# Editing an antibody Fv against an Aeromonadales endonuclease

The site on this Aeromonadales endonuclease mixes small nonpolar side chains, such as valine, proline and alanine, with charged and amide groups. A binder has to cover the nonpolar surface without stripping water from polar neighbors for which it offers no partner.

Target sequence: MATSSFNTAKPTWYLYLVRCVDGSLYAGISLDPQRRCHEHNQQRSRASRYVWARRPAQLVWNKPVASHSEALKLEIKLKRLSKAQKEQLIIEDKVWTTFYAPLKTAP

Starting Fv: VH: EVQLVESGGGLVQPGGSLRLSCAASGLTFNNDLKRWVRQAPGKGLEWVSLIFFDGRTTYADSVKGRFIISRHNSKNILYLQMNSLRAEDTAVYFCARLSLKTMRDVWGQGTAVTVSA VL: DIQLTQSPSFLSASVGDRVTITCRASQGIGDGLAWYQQKPGRAPKLLIYASDILQSGVPSRFSGSGSGTVFTLTISSLQPEDFATYYCQQFGGGTMTFGQGTKLEIK

Modelled complex:
Amino acid sequence: MATSSFNTAKPTWYLYLVRCVDGSLYAGISLDPQRRCHEHNQQRSRASRYVWARRPAQLVWNKPVASHSEALKLEIKLKRLSKAQKEQLIIEDKVWTTFYAPLKTAP
Amino acid sequence: EVQLVESGGGLVQPGGSLRLSCAASGLTFNNDLKRWVRQAPGKGLEWVSLIFFDGRTTYADSVKGRFIISRHNSKNILYLQMNSLRAEDTAVYFCARLSLKTMRDVWGQGTAVTVSA
Amino acid sequence: DIQLTQSPSFLSASVGDRVTITCRASQGIGDGLAWYQQKPGRAPKLLIYASDILQSGVPSRFSGSGSGTVFTLTISSLQPEDFATYYCQQFGGGTMTFGQGTKLEIK
């Protein structure tokens, strides 16, 4: 019985932010940000060292992106943002639209 | 808007018990960090206990084994059961709630506990 | 446990003055430091988290800086409502620690 899912649906990648207990933010990408946040909190070997030291963390923002390649590019861009810029992403959708728009504009 | 109201403080003899309650009004969906902080007369702030959104609890060494933090999720109430009270537990007790999503921090007005013979 | 030591413990200043309060941690805490203001008979109010992020509704004359073990709170031009006691605070190792406080009084 051969059922193939790789021709019918592609997994959705997400860009995400988790808030650590000390108020700091950690950025990443994942197919399942909720599960990733759980790993950060519960599984030392799977967790970021940064988040593990500051656990528990809460998923506070995520956005779907078009592909894994796009997710990797956006992760780099997100990690370069200042703390204040990351805070603005969480509270304003217009900031996300502007952040994402340069990747969408290629004809 | 979230408001926090503490109750259950009062005068108690050493060795006695009190249960403090902190009722939240105004609905929120956010997971949060809830804690008790006390302030003895003329003194600074002292953390007592906290409960994380996943239910894990921690305590200051000075109260460990004597105080128990708990919550009732559907009633949105935070509790502090204080046993084996000592004179040095005399303080105003504040409850506080921090939303990790927004970093909004809300404090009650405090409830006074006096432990005296 | 992480100890937080504030200096000065007591400060007298005039309206319009620039003041700086220092908080020193006994070990590194990254940028995981918060500042609270407390007026007599009132609950504490969060001013700054993650070392330098201003809480919503806090006037821009307040600012924070520092990372690791040394942190500062600055008020660029004191107003009458700023006379209060200030506390630094951290989360680390599953515990919450306050500094001993700095009482700021009118000169």

None of these binders has been made or assayed; all structures and outcomes are computed. Numbering is sequential along each chain. Binder residues are labeled heavy or light, and all others belong to the target. Each variant is compared with the parent sequence, the best design up to that point.

## Heavy N31K + F52S + R56D and light G93N

At the start, heavy N31 rests against target Q58 and heavy F52 against P56. Heavy R56 grazes R55 and P56, and light G93 has no stable contact. Relative to the parent sequence, the four edits strengthen the predicted association, and all are carried forward.

Heavy D56 hydrogen-bonds to Q42, heavy S52 still meets P56, and heavy K31 and light N93 only brush Q58 and A53, respectively. Heavy L100 gains contact with C20 and A57, while light Y49 loses its hold on E87. Trading a positive charge near R55 for a hydrogen-bond acceptor may help, but no edit can be credited alone.

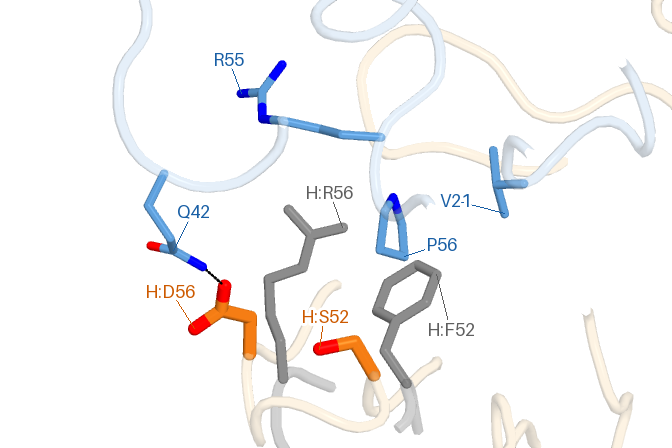
Heavy F52S + R56D with target V21, Q42, R55 and P56, showing old side chains in gray, new ones in orange and target residues in blue. Only one of the repeated predictions is pictured each time, with dashes for its possible hydrogen bonds; only those that persist from model to model count as bonds in the text.

## Heavy F53L

Heavy F53, in CDR-H2, lies across target P56, A57 and Q58. Following the edit to leucine, predicted binding is reduced. Leucine keeps only Q58, and heavy L100 loses C20 and A57. The flat ring may support the local fit in a way that a smaller, branched side chain cannot. Phenylalanine stays.

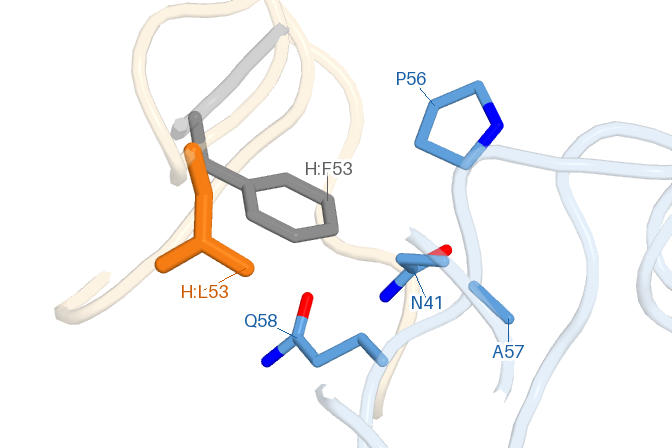
Heavy F53L with target N41, P56, A57 and Q58.

## Heavy D56E + L100M and light G30S + G92P

Heavy D56 bonds to target Q42. Heavy L100, in CDR-H3, nestles against R19, C20, A57 and Q58, its backbone hydrogen-bonded to R19. Light G30 and light G92 skim R54 and A53, respectively. Together, the edits seem to diminish predicted affinity and are dropped.

Heavy E56 loses the Q42 bond and heavy M100 loses A57, although heavy K101 gains a backbone bond to R19. Both light-chain positions remain marginal. Either loss could contribute, but their effects cannot be separated.

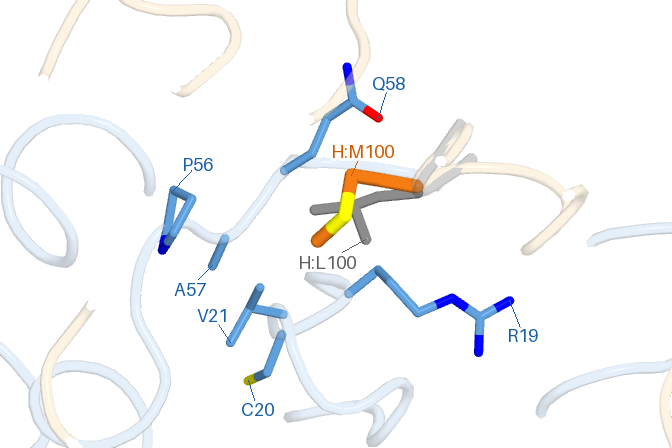
Heavy L100M with target R19, C20, V21, P56, A57 and Q58.

## Light I53T

Light I53, in CDR-L2, leans on target K83. Threonine here weakens the computed affinity and is not kept. It scarcely reaches K83; elsewhere, heavy L100 loses C20 and heavy K101 gains a backbone bond to R19. A shorter, more polar side chain probably covers the lysine's hydrocarbon stem less well.

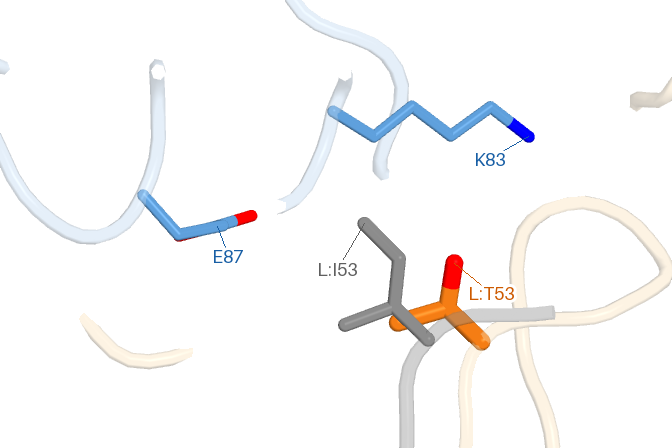
Light I53T with target K83 and E87.

## Light G30Q

Light G30, in CDR-L1, has only a glancing contact with target R54. With glutamine, the predicted affinity stays about where it was. The new side chain settles against target Y50, but this contact may be too exposed to repay the cost of ordering a flexible residue. The parent sequence keeps glycine.

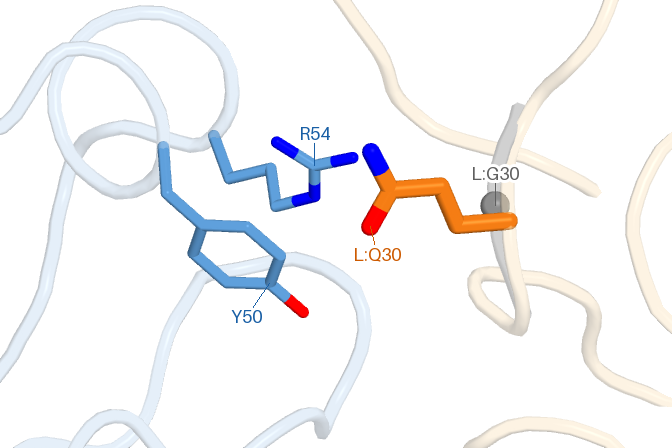
Light G30Q with target Y50 and R54.

## Heavy L100R

Heavy L100 sits among target R19, C20, A57 and Q58. Relative to the parent sequence, arginine greatly weakens the modeled association and is rejected.

Arginine keeps the backbone bond to R19, reaches V21 and hydrogen-bonds to the C20 backbone, while heavy K101 gains R19 and I90. However, both heavy R100 and heavy F53 lose A57, heavy D56 loses its Q42 bond, and light D31 nears the like-charged D22. A long cation beside R19 probably unsettles the wider interface.

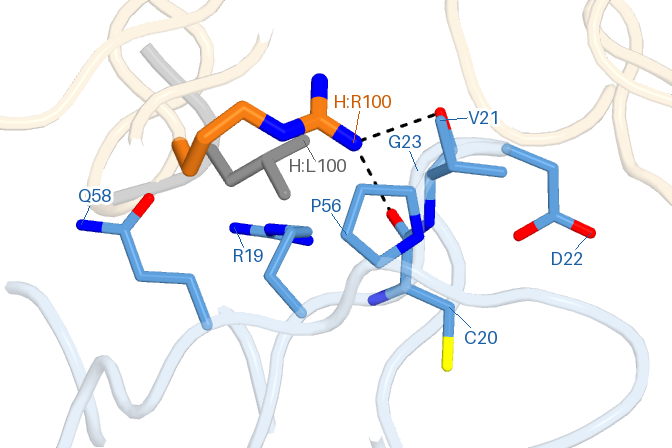
Heavy L100R with target R19, C20, V21, D22, G23, P56 and Q58.

## Heavy F53N + D54G + D56M + L100I

Heavy F53 covers target P56 through Q58, heavy D54 grazes N41 and Q42, heavy D56 bonds to Q42, and heavy L100 contacts R19, C20, A57 and Q58. Following these edits, computed binding is reduced, and the parent sequence stands.

Heavy N53 makes a backbone hydrogen bond to Q58, which heavy G54 brushes. Heavy M56 trades the Q42 bond for contact with N41 and P56, and heavy I100 exchanges C20 and A57 for V60. Gains at heavy K31, heavy L50 and heavy K101 apparently fail to offset the losses, though the responsible edit is not isolated.

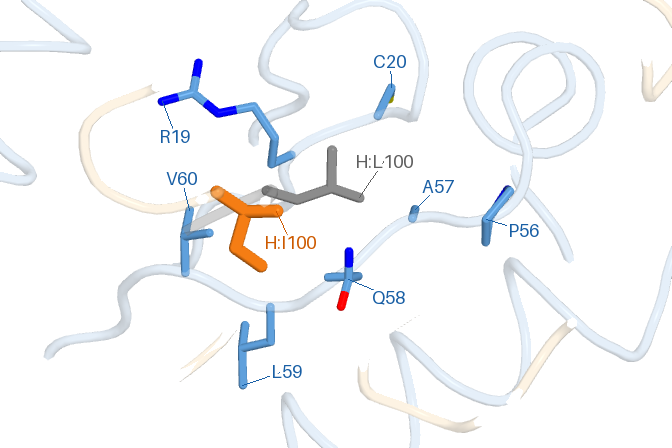
Heavy L100I with target R19, C20, P56, A57, Q58, L59 and V60.

## Heavy K31Q + F53R + L100W and light I53V

Heavy K31 skims target Q58, heavy F53 spans P56 through Q58, heavy L100 bridges the R19 and Q58 strands, and light I53 meets K83. This set seems to diminish predicted affinity sharply and is discarded.

Heavy Q31 closes on Q58, heavy R53 retains only Q58, and light V53 keeps K83. Heavy W100 adds V21 and P56 to leucine's contacts, while light D31 again approaches D22. Tryptophan's bulk may shift the binder, or losing the ring at heavy 53 may dominate. Touching more residues evidently does not ensure a better fit.

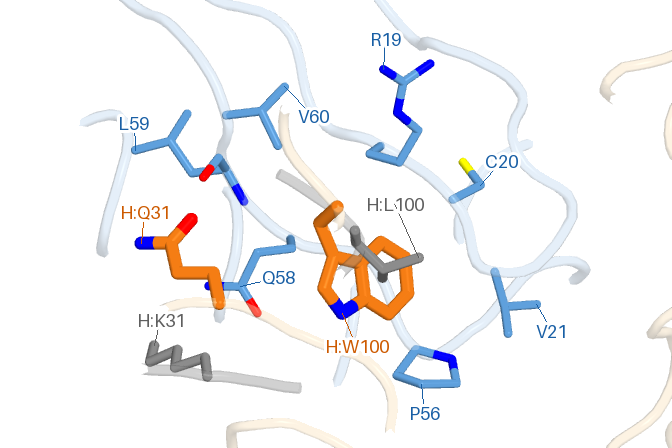
Heavy L100W + K31Q with target R19, C20, V21, P56, Q58, L59 and V60.

## Heavy T58F

Heavy T58, in CDR-H2, makes no lasting contact with the target. With phenylalanine, the predicted affinity rises, and the edit joins the parent sequence. The ring reaches target P56 with no contact lost elsewhere. Aromatic faces pair well with proline rings, which plausibly explains the gain.

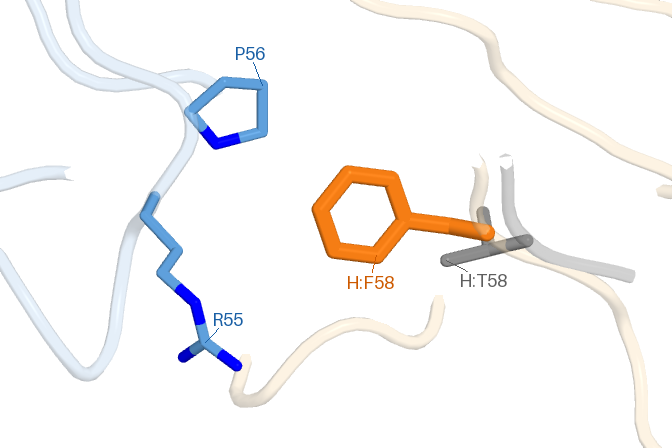
Heavy T58F with target R55 and P56.

## Heavy K101R

Heavy K101, in CDR-H3, lies against target V60 and hydrogen-bonds to its backbone. Relative to the parent sequence, arginine does not appreciably alter the predicted association. It preserves the bond but gives up the nonpolar contact, suggesting that either long cation serves here. Lysine is retained.

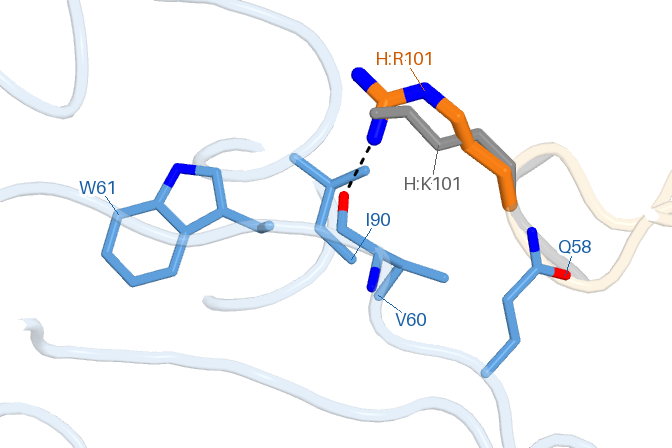
Heavy K101R with target Q58, V60, W61 and I90.

## Light G92F

Light G92, in CDR-L3, only grazes target A53. Following the edit to phenylalanine, modeled binding is enhanced, and the edit is carried forward. The ring covers A53 and R54, and neighboring light N93 also settles onto A53. Phenylalanine likely buries surface that glycine, like the earlier proline, hardly reaches.

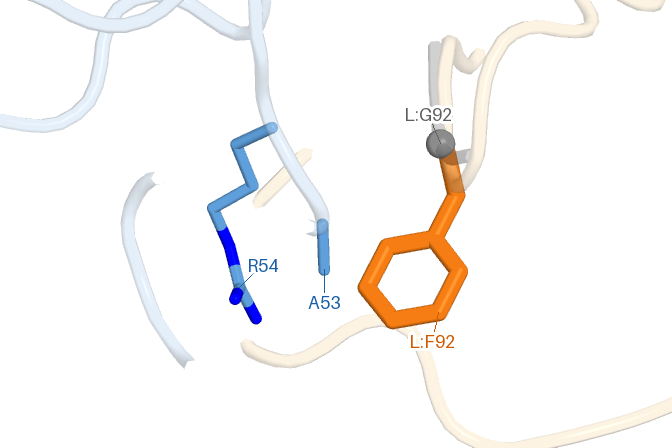
Light G92F with target A53 and R54.

## Heavy F53Y

Heavy F53 still rests on target P56, A57 and Q58. Tyrosine, which adds a hydroxyl, seems to leave predicted affinity intact. Yet it holds no stable target contact, so the contacts do not explain the result. Compared with leucine, it hints that aromatic shape matters more than any particular contact. Phenylalanine remains.

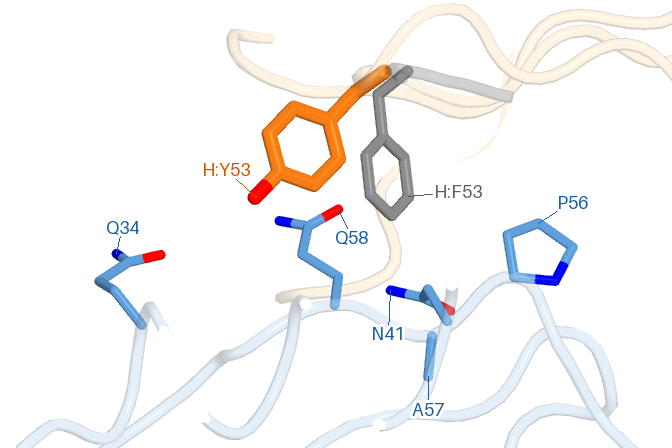
Heavy F53Y with target Q34, N41, P56, A57 and Q58.

## Heavy L100I

Heavy L100, against target R19, C20, A57 and Q58, now becomes isoleucine with no accompanying edit. This greatly weakens the computed affinity, so leucine stays.

Isoleucine keeps R19 and Q58 but loses C20 and A57. Heavy L33 also loses P56, while heavy K101 gains a backbone bond to R19. Since the isomers share size and nonpolar character, shape is the likely cause: isoleucine branches closer to the backbone.

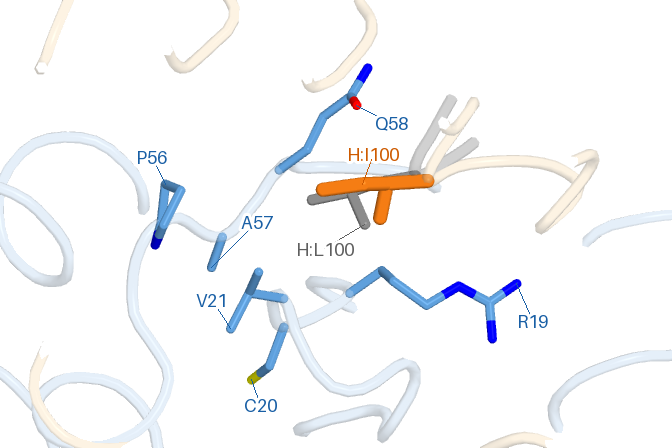
Heavy L100I with target R19, C20, V21, P56, A57 and Q58.

## Heavy F53Q + L98M + L100S and light Y49E

Heavy F53 and heavy L100 together cover target R19, C20 and P56 through Q58. Heavy L98 brushes V21, and light Y49, in the framework, skims R19, G23 and E87. With these edits, the predicted affinity falls steeply, and none is kept.

The variant cannot be placed reliably on the target, so its contacts are unknown. Making two central hydrophobic residues polar is a plausible cause, though the other edits may contribute.

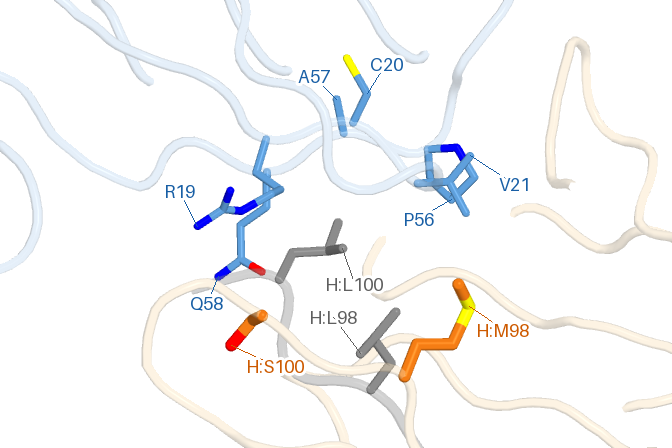
Heavy L100S + L98M, overlaid on the pose of the parent sequence, with target R19, C20, V21, P56, A57 and Q58.

## Light G32I

Light G32, in CDR-L1, lies just within reach of target D22. Relative to the parent sequence, isoleucine greatly weakens the predicted association and is rejected. It presses against D22 and R54, where its nonpolar bulk may crowd the charged groups and shield them from water.

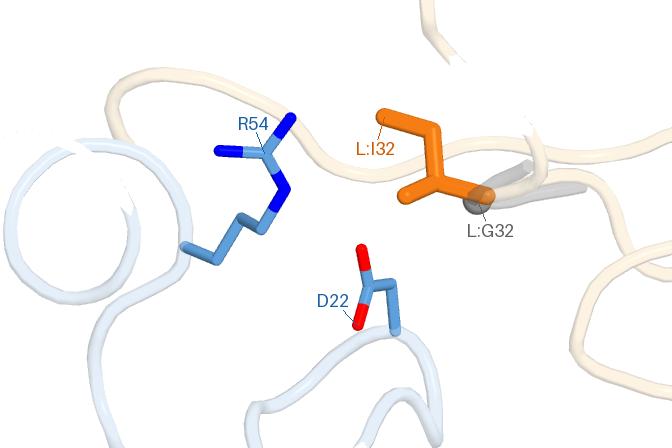
Light G32I with target D22 and R54.

## Heavy N31K + F52S + R56D + T58F and light G92F + G93N

The best design overall carries these six edits. It is predicted to bind far better than the starting Fv, and its interface is modeled with confidence.

Final Fv: VH: EVQLVESGGGLVQPGGSLRLSCAASGLTFNKDLKRWVRQAPGKGLEWVSLISFDGDTFYADSVKGRFIISRHNSKNILYLQMNSLRAEDTAVYFCARLSLKTMRDVWGQGTAVTVSA VL: DIQLTQSPSFLSASVGDRVTITCRASQGIGDGLAWYQQKPGRAPKLLIYASDILQSGVPSRFSGSGSGTVFTLTISSLQPEDFATYYCQQFFNGTMTFGQGTKLEIK

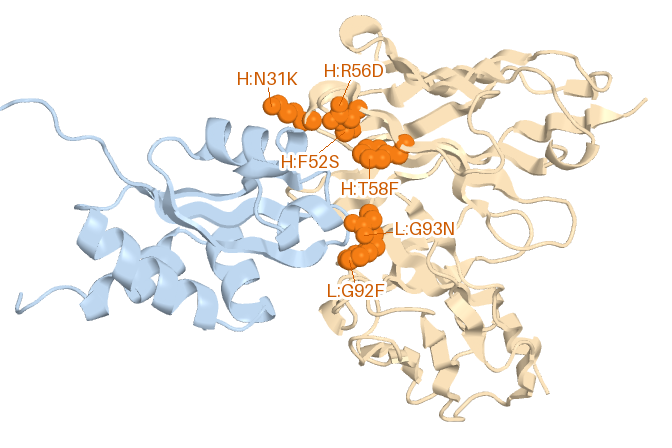
The whole final complex, with the target in pale blue, the binder in pale orange and side chains that differ from the start as orange spheres.

The predictions favor a closely fitted nonpolar center. Leucine is preferred at heavy 100, where it contacts target R19, C20, A57 and Q58 and bonds to R19 through its backbone. Aromatic rings suit heavy 53, heavy 58 over P56, and light 92 over A53 and R54. Heavy L33 and light F91 cover V21, though neither is varied.

Around this center, the favored design pairs light D31 and light D52 with K83 in salt bridges, heavy D56 with Q42, and the light N93 backbone with that of A53; their separate contributions are unresolved. Light 53 favors isoleucine over threonine, and heavy 101 accepts lysine or arginine.

The predictions argue against positive charge or branching near the backbone at heavy 100, loss of the ring at heavy 53, and nonpolar bulk at light 32. They favor keeping the central fit and adding rings where small residues leave nonpolar target surface uncovered.